Scientist: The target is a Nudix hydrolase domain-containing protein from Clostridium.

Target sequence: MMNFTGCTLLIKDDFGNILVLKKKVKKGQKEIWSLLTQKIKGKESYEKCINKSVNKILKTIVFDLKQFNEYAIDSENNEGIKVYLGDLKGKFVLDKSYDEAKWINKNDLDGYEFDEIDKKIIVDYYNL

Starting minibinder: NPDETPLQRLIRQMKAWYEAAGFSPDADPEEVLAQLRQQLQQFLDGFSPEEREELAEYAPFIIEFYQEKYMILKALAQQ

Backbone model:
């Protein structure tokens, strides 16, 4: 049985776009983009964990939160993440822990590097 | 749902109401905004005082979300 230790939110709009976040990296390292992932603390629900993360990182809320899928991240320790979809249509303010937030669509994916898990989530979302 | 937070409950109520309201793209945006604010306050009045204090900081985001959703509807109808 998989132990879910984190949640990932795929933020989307009504137009086929997703919001991706540029991680801070050390000088000389390759630019890496990500979805919003948060470790689960204690007994809080996945949805509460996500709402807290969106408020902290984007200073806003997401709407129509919906469970999307589950992914293994460490098969040796039987660890996984739960992935949700959420709508963001309004303004947001990016926390200084990230360098940039950008709306992209499925045709833009080859221009952005993601880690393996986030890439798989995005590919699955777009049914590619 | 047993895991639903007060914020998620408010959002669910507002969504159901907005969908039922069926605003015409020809409506006056200021009238739509006034109705959004009025209805959100009515939903908030159904929460405990402690919950309302927690929810107050999120109310502007909910209004902004539906105001923008309405303006998109209006813009698309004019194409």
């Amino acid at each position: 049985m998989m132990n879910f230790t984190g949640c990932t939110l795929l933020i989307k709009d009504d137009f086929g776009n997703i919001l991706v976040l540029k991680k801070k990296v050390k000088k000389g390292q390759k630019e890496i983009w990500s979805l919003l992932t948060q470790k689960i603390k204690g007994k809080e629900s996945y949805e509460k964990c996500i709402n807290k993360s969106v408020n902290k990182i984007l200073k806003t809320i997401v709407f129509d939160l919906k469970q999307f899928n589950e992914y293994a991240i460490d098969s040796e320790n039987n660890e996984g993440i739960k992935v949700y979809l959420g709508d963001l249509k309004g303004k947001f303010v990016l926390d200084k822990s990230y360098d940039e937030a950008k709306w992209i669509n499925k045709n833009d994916l080859d221009g952005y590097e993601f880690d393996e898990i986030d890439k798989k989530i995005i590919v699955d979302y777009y049914n590619l | 749902n047993p895991d639903e937070t007060p914020l998620q409950r408010l959002i669910r109520q507002m969504k159901a109401w907005y969908e039922a309201a069926g605003f015409s793209p020809d409506a006056d945006p200021e009238e739509v905004l006034a109705q959004l604010r009025q209805q959100l306050q009515q939903f908030l009045d159904g929460f405990s005082p402690e919950e309302r204090e927690e929810l107050a900081e999120y109310a502007p985001f909910i209004i902004e979300f539906y105001q923008e959703k309405y303006m998109i509807l209006k813009a698309l109808a004019q194409q």

All structures and outcomes here are model predictions, untested by experiment.

I'm deciding whether to order the E68Y mutant. Does it bind better or worse than the starting design?

Colleague: Neither, predicted binding is about the same. With glutamate or tyrosine at this position in binder helix 3, the binder has no reliable placement on the target. The starting design remains the parent sequence, the best so far and the base for further edits.

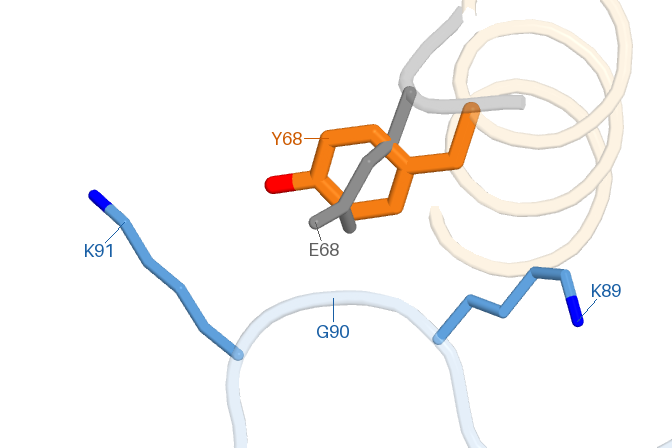
E68Y, with the old side chain gray, the new one orange, and target Lys89, Gly90 and Lys91 blue. Throughout, dashed lines are the polar contacts of just the one model drawn; the text goes by what most predictions agree on, which may be fewer bonds.

Scientist: Would swapping the parent sequence for K15R improve our hit?

Colleague: No, it's predicted to be a lateral change. Arginine keeps the positive charge in binder helix 1, and the docking stays uncertain. We keep lysine.

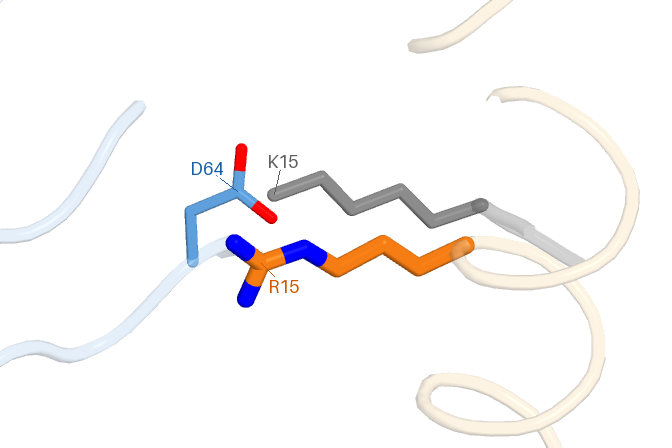
K15R beside target Asp64.

Scientist: Before I order I11W+F65M, does it hurt binding?

Colleague: Yes, predicted binding suffers. The binder gains bulk in helix 1 and loses an aromatic ring in helix 3, but neither version docks convincingly, so contacts can't explain the drop.

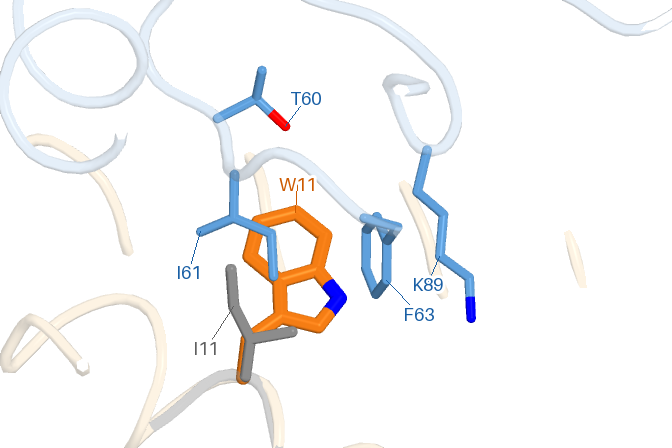
I11W near target Thr60, Ile61, Phe63 and Lys89, with the old binder laid onto the new pose.

Scientist: Does F65Y sacrifice binding strength?

Colleague: No, predicted strength improves, and this becomes the parent sequence. The binder now takes a defined position, its Tyr65 resting against target Phe63, Asp87 and Lys89 and hydrogen-bonding to Asp87, on a strand. Tyrosine adds only a hydroxyl, so that bond plausibly helps settle helix 3.

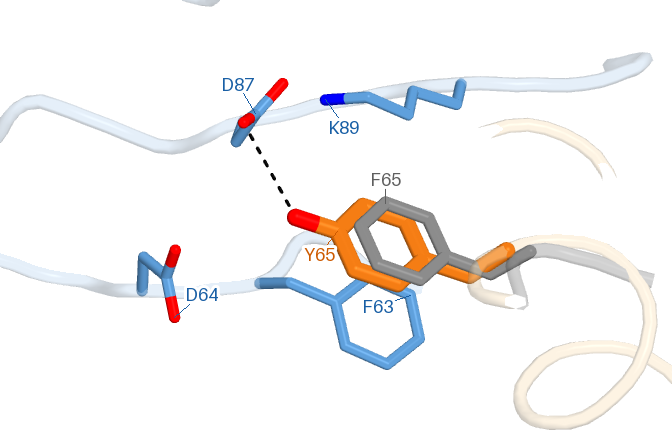
F65Y among target Phe63, Asp64, Asp87 and Lys89.

Scientist: Is E68Q bad news for binding?

Colleague: Yes, the prediction is worse. Binder Glu68 lies against target Lys89, and with glutamine the docking becomes uncertain. The shape barely changes, which suggests the negative charge matters beside that lysine.

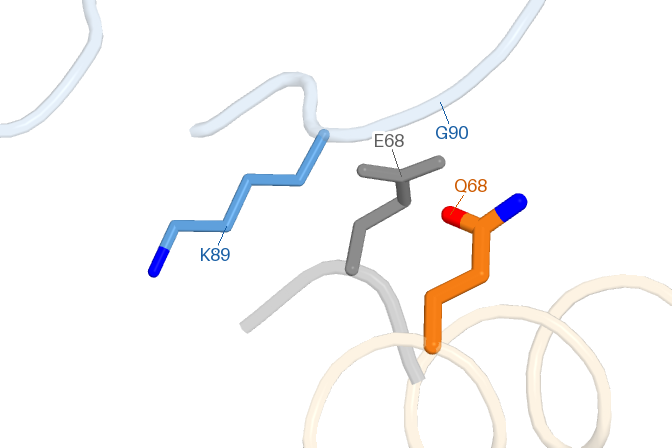
E68Q beside target Lys89 and Gly90.

Scientist: Does Y58R+L76F bind better or worse than the parent sequence?

Colleague: Worse; predicted binding drops, and no clear placement remains. Binder Tyr58 covers target Ile61, while binder Leu76 makes no lasting contact. A charged arginine may suit that hydrophobic spot poorly, though the edits aren't separated.

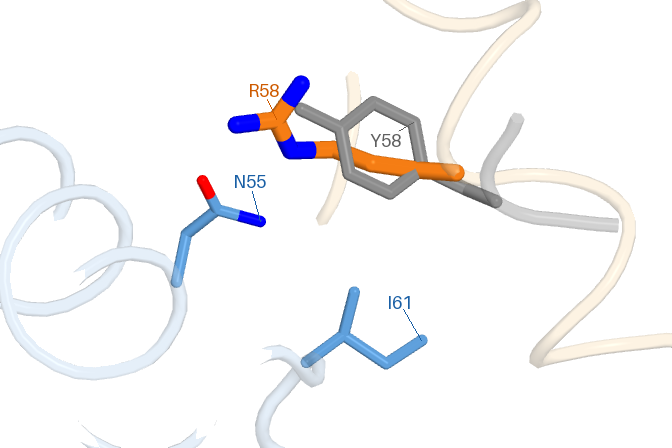
Y58R near target Asn55 and Ile61.

Scientist: Would switching to F61V+Y65F be an improvement?

Colleague: No, a predicted setback. Binder Phe61 lies along target loop residues Lys59, Thr60 and Ile61, whereas valine touches Ile61 and Phe63. Binder Phe65 keeps the tyrosine's packing but cannot hydrogen-bond to target Asp87. Binder Gln8 also loses its bond to target Glu47, and binder Lys69 and Ile72 leave target Lys89. Either edit could be responsible.

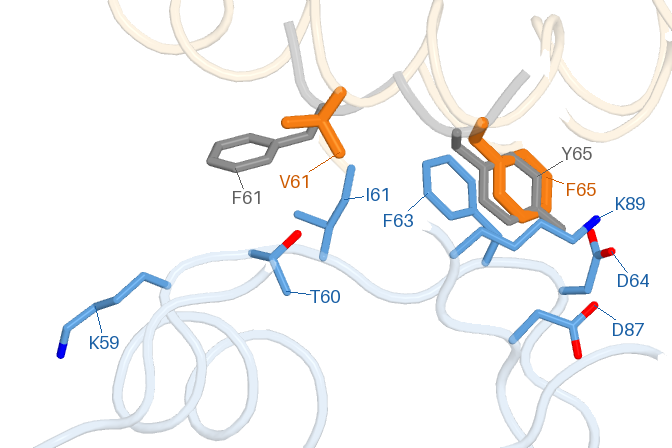
F61V+Y65F with target Lys59, Thr60, Ile61, Phe63, Asp87 and Lys89.

Scientist: Before K15E goes on the order sheet, does it hurt?

Colleague: Yes, predicted binding suffers badly. Binder Lys15 forms a salt bridge with target Asp64. Glutamate would put acid against acid, a likely reason the mutant finds no stable position.

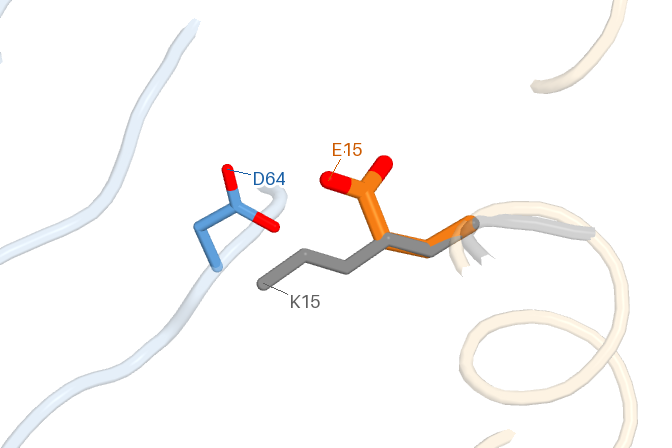
K15E near target Asp64, with the mutant laid onto the earlier pose.

Scientist: Does I11F give up binding strength?

Colleague: Yes, a great deal in the prediction. Binder Ile11 sits against target Phe63, and with phenylalanine the docking is unresolved. Both side chains are hydrophobic, so the larger, rigid ring probably fits poorly.

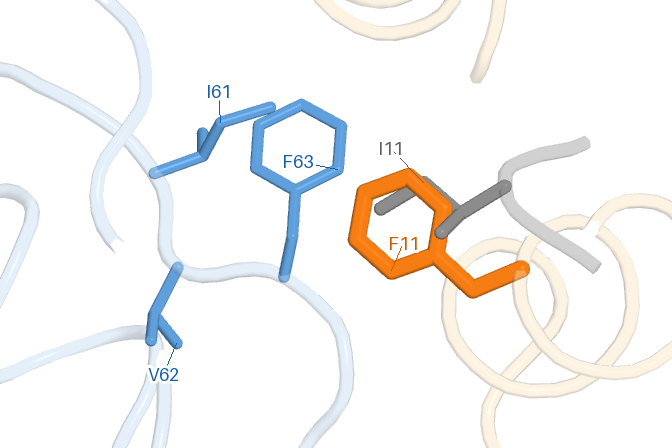
I11F beside target Ile61, Val62 and Phe63.

Scientist: May I ask whether Q8N+Y65I is bad news?

Colleague: It is; expected binding falls, and the placement turns doubtful. Asparagine may be too short for binder Gln8's bond to target Glu47. Isoleucine lacks both the ring that binder Tyr65 lays against target Phe63 and Lys89 and its hydroxyl for Asp87.

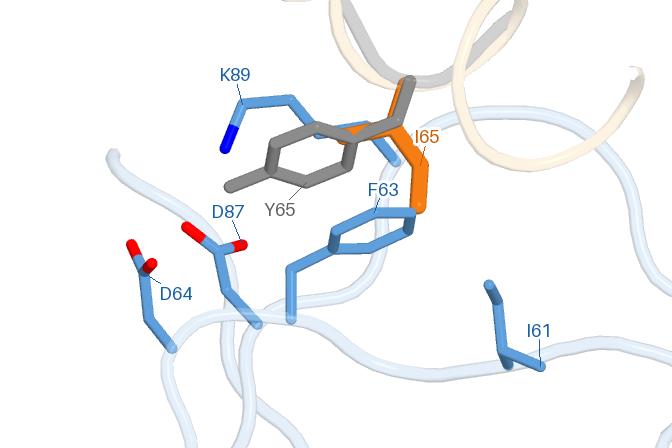
Y65I laid onto the earlier pose, near target Phe63, Asp87 and Lys89.

Scientist: I'm considering L7I+K15V. Better or worse?

Colleague: Far worse, as modelled, with no dependable docking. Binder Leu7 only grazes target Ile61, while valine removes binder Lys15's salt bridge to target Asp64. Given K15E, I suspect the lost bridge, but L7I may contribute.

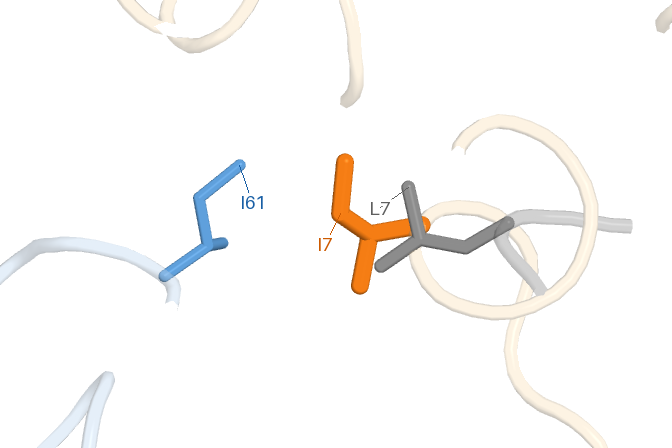
L7I beside target Ile61.

Scientist: Would E64W+K69L improve our hit?

Colleague: No, it's a large predicted setback. Binder Glu64 touches target Gly90 and hydrogen-bonds to the Lys91 backbone. Binder Lys69 leans on target Lys89 despite their like charges. The mutant has no clear placement, so any relief from repulsion seems outweighed by lost contacts or tryptophan's bulk.

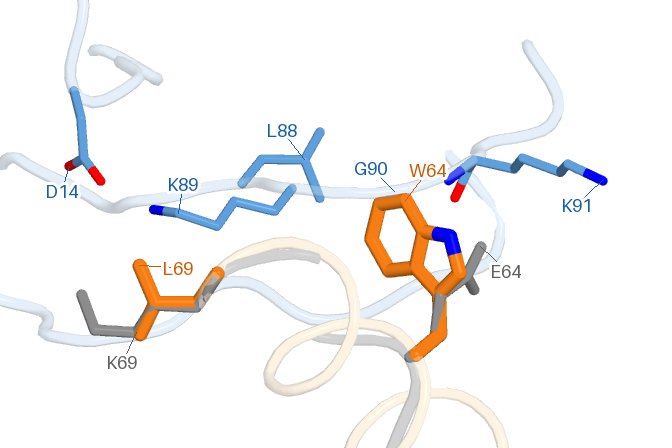
E64W+K69L laid onto the earlier pose, near target Asp14, Lys89, Gly90 and Lys91.

Scientist: Before I order Q8F+E64L, does it hurt binding?

Colleague: Yes, computed binding suffers. Binder Phe8 touches target Glu47 without glutamine's hydrogen bond, and binder Leu64 loses hold of target Gly90 and Lys91. Binder Thr5 now meets target Lys48, and binder Glu68 bonds to the target Gly90 backbone, but these apparently don't compensate.

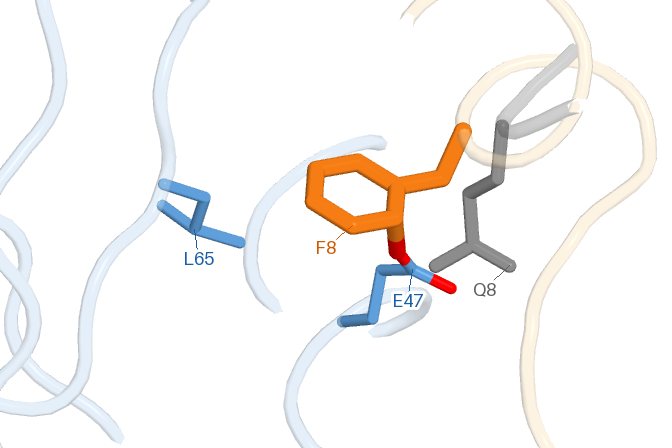
Q8F near target Glu47 and Leu65.

Scientist: Does F61Y+K69L sacrifice strength?

Colleague: Yes, predicted strength falls sharply, and the docking becomes unreliable. The binder ring lying along target Lys59 to Ile61 gains a hydroxyl, and binder Lys69, against target Lys89, is replaced. Both mutants carrying K69L fare very poorly, but neither isolates it.

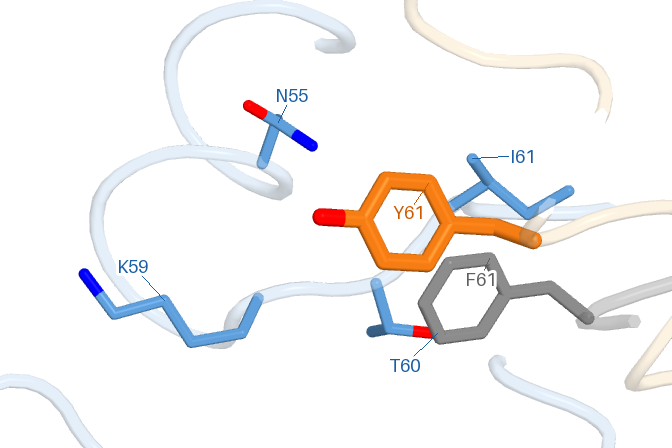
F61Y near target Asn55, Lys59, Thr60 and Ile61.

Scientist: Is I11L+Y58L bad news for the binder?

Colleague: No, it's very good news: predicted binding is far better, and this becomes the parent sequence. Binder Leu11 still meets target Phe63 and binder Leu58 still meets target Ile61, while binder Gln8's bond to target Glu47 disappears. Those contacts don't explain the gain. Leucine may fit these hydrophobic spots more comfortably, but the credit belongs to the pair.

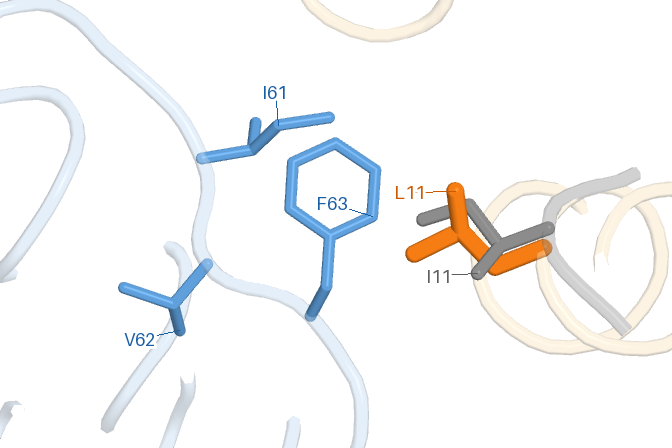
I11L beside target Ile61, Val62 and Phe63.

Scientist: Does F61L+I62M bind better or worse than this parent sequence?

Colleague: Worse; modelled binding drops. Binder Leu61 keeps target Ile61 but trades Thr60 for Phe63 and Lys89, while binder Met62 touches target Phe63 as isoleucine does. Binder Gln8 and Lys15 gain contacts, but binder Leu7 leaves target Ile61, binder Glu64 leaves target Gly90 and Lys91, and binder Glu19 nears the like-charged target Asp64. That suggests an unfavorable shift of the whole interface.

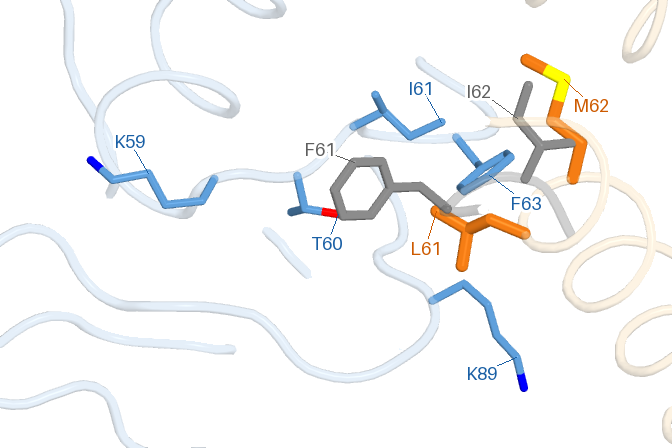
F61L+I62M with target Lys59, Thr60, Ile61, Phe63 and Lys89.

Scientist: Would swapping to Y65R+E68D improve things?

Colleague: No, a major predicted setback, with no settled placement. Arginine removes binder Tyr65's ring from target Phe63, Asp87 and Lys89, and may repel that lysine. Aspartate keeps binder Glu68's charge but may fall short of target Lys89.

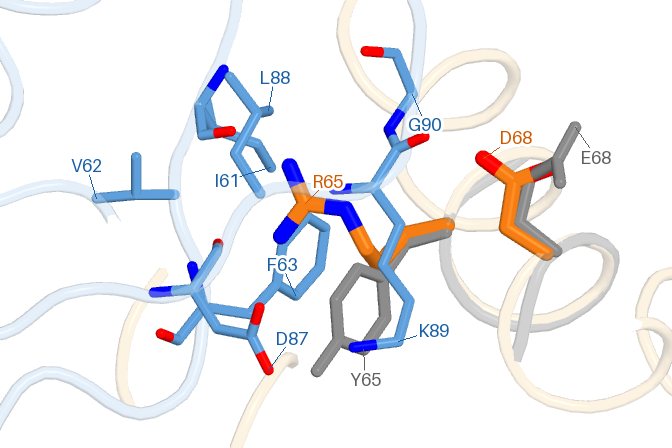
Y65R+E68D laid onto the earlier pose, near target Phe63, Asp87, Lys89 and Gly90.

Scientist: Before I order M14F+F43V+D45E+F61H, does it hurt binding?

Colleague: No, it's predicted to help, and all four edits enter the parent sequence. Binder positions 14, 43 and 45 make no lasting target contact before or after. Binder His61 keeps phenylalanine's contact with target Thr60 and Ile61, adding hydrogen bonds to Thr60 and the Lys59 backbone. A compact polar ring plausibly suits that loop, though the other edits could act indirectly.

Elsewhere, binder Leu7 reaches target Asn51, binder Tyr66 reaches target Phe63, and binder Lys69's charge no longer crowds target Lys89. Binder Tyr65 loses its bond to target Asp87, so that bond appears dispensable here.

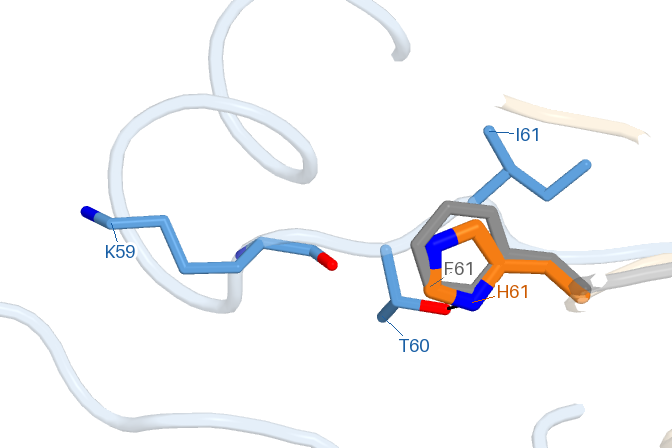
F61H beside target Lys59, Thr60 and Ile61.

Scientist: Does K15R+E64Q sacrifice binding strength?

Colleague: Yes, the predicted loss is large. Binder Arg15 keeps the salt bridge to target Asp64. Binder Gln64 still touches target Gly90 but loses the Lys91 backbone bond. Binder His61 also loses its bond to the target Lys59 backbone, while binder Tyr65 gains one to target Asp64. The lost backbone bonds may explain the drop, but neither edit can be singled out.

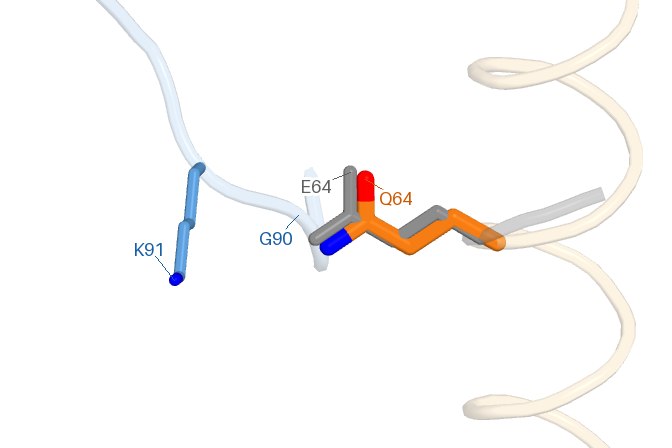
E64Q beside target Gly90 and Lys91.

Scientist: Which design comes out best overall?

Colleague: The one carrying I11L+M14F+F43V+D45E+Y58L+F61H+F65Y. It is predicted to bind far better than the start, with a confidently modelled interface.

Final sequence: NPDETPLQRLLRQFKAWYEAAGFSPDADPEEVLAQLRQQLQQVLEGFSPEEREELAELAPHIIEYYQEKYMILKALAQQ

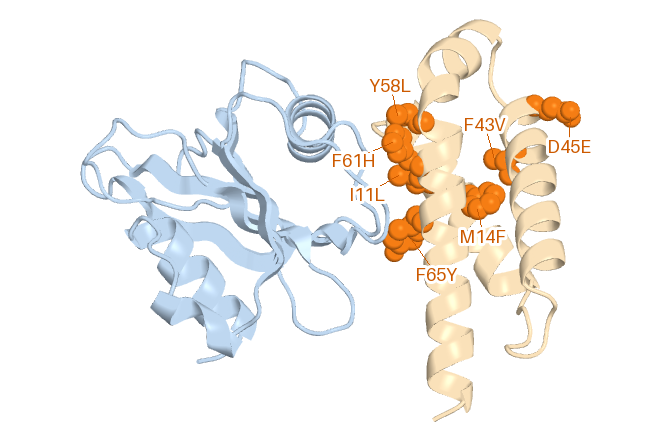
The final complex, with the target pale blue, the binder pale orange and side chains that differ from the start as orange spheres.

Scientist: So what does this target want from a binder?

Colleague: The predictions favor hydrophobic cover for target Ile61 and Phe63, supplied from binder helices 1 and 3 by Leu7, Leu11, Leu58, Ile62 and Tyr66. They also favor tyrosine at binder position 65, spanning target Phe63, Asp87 and Lys89.

Around that patch they favor matched polar groups: binder Lys15 opposite target Asp64, binder His61 bonding to target Lys59 and Thr60, binder Glu64 at the target Lys91 backbone, and an acidic binder Glu68 beside target Lys89, which binder Lys69 and Ile72 also touch.

Single edits argue against phenylalanine at binder position 11, an acid at 15 and a neutral amide at 68. Combined edits, less decisively, argue against replacing binder Glu64, Tyr65 or Lys69, or putting arginine at 58.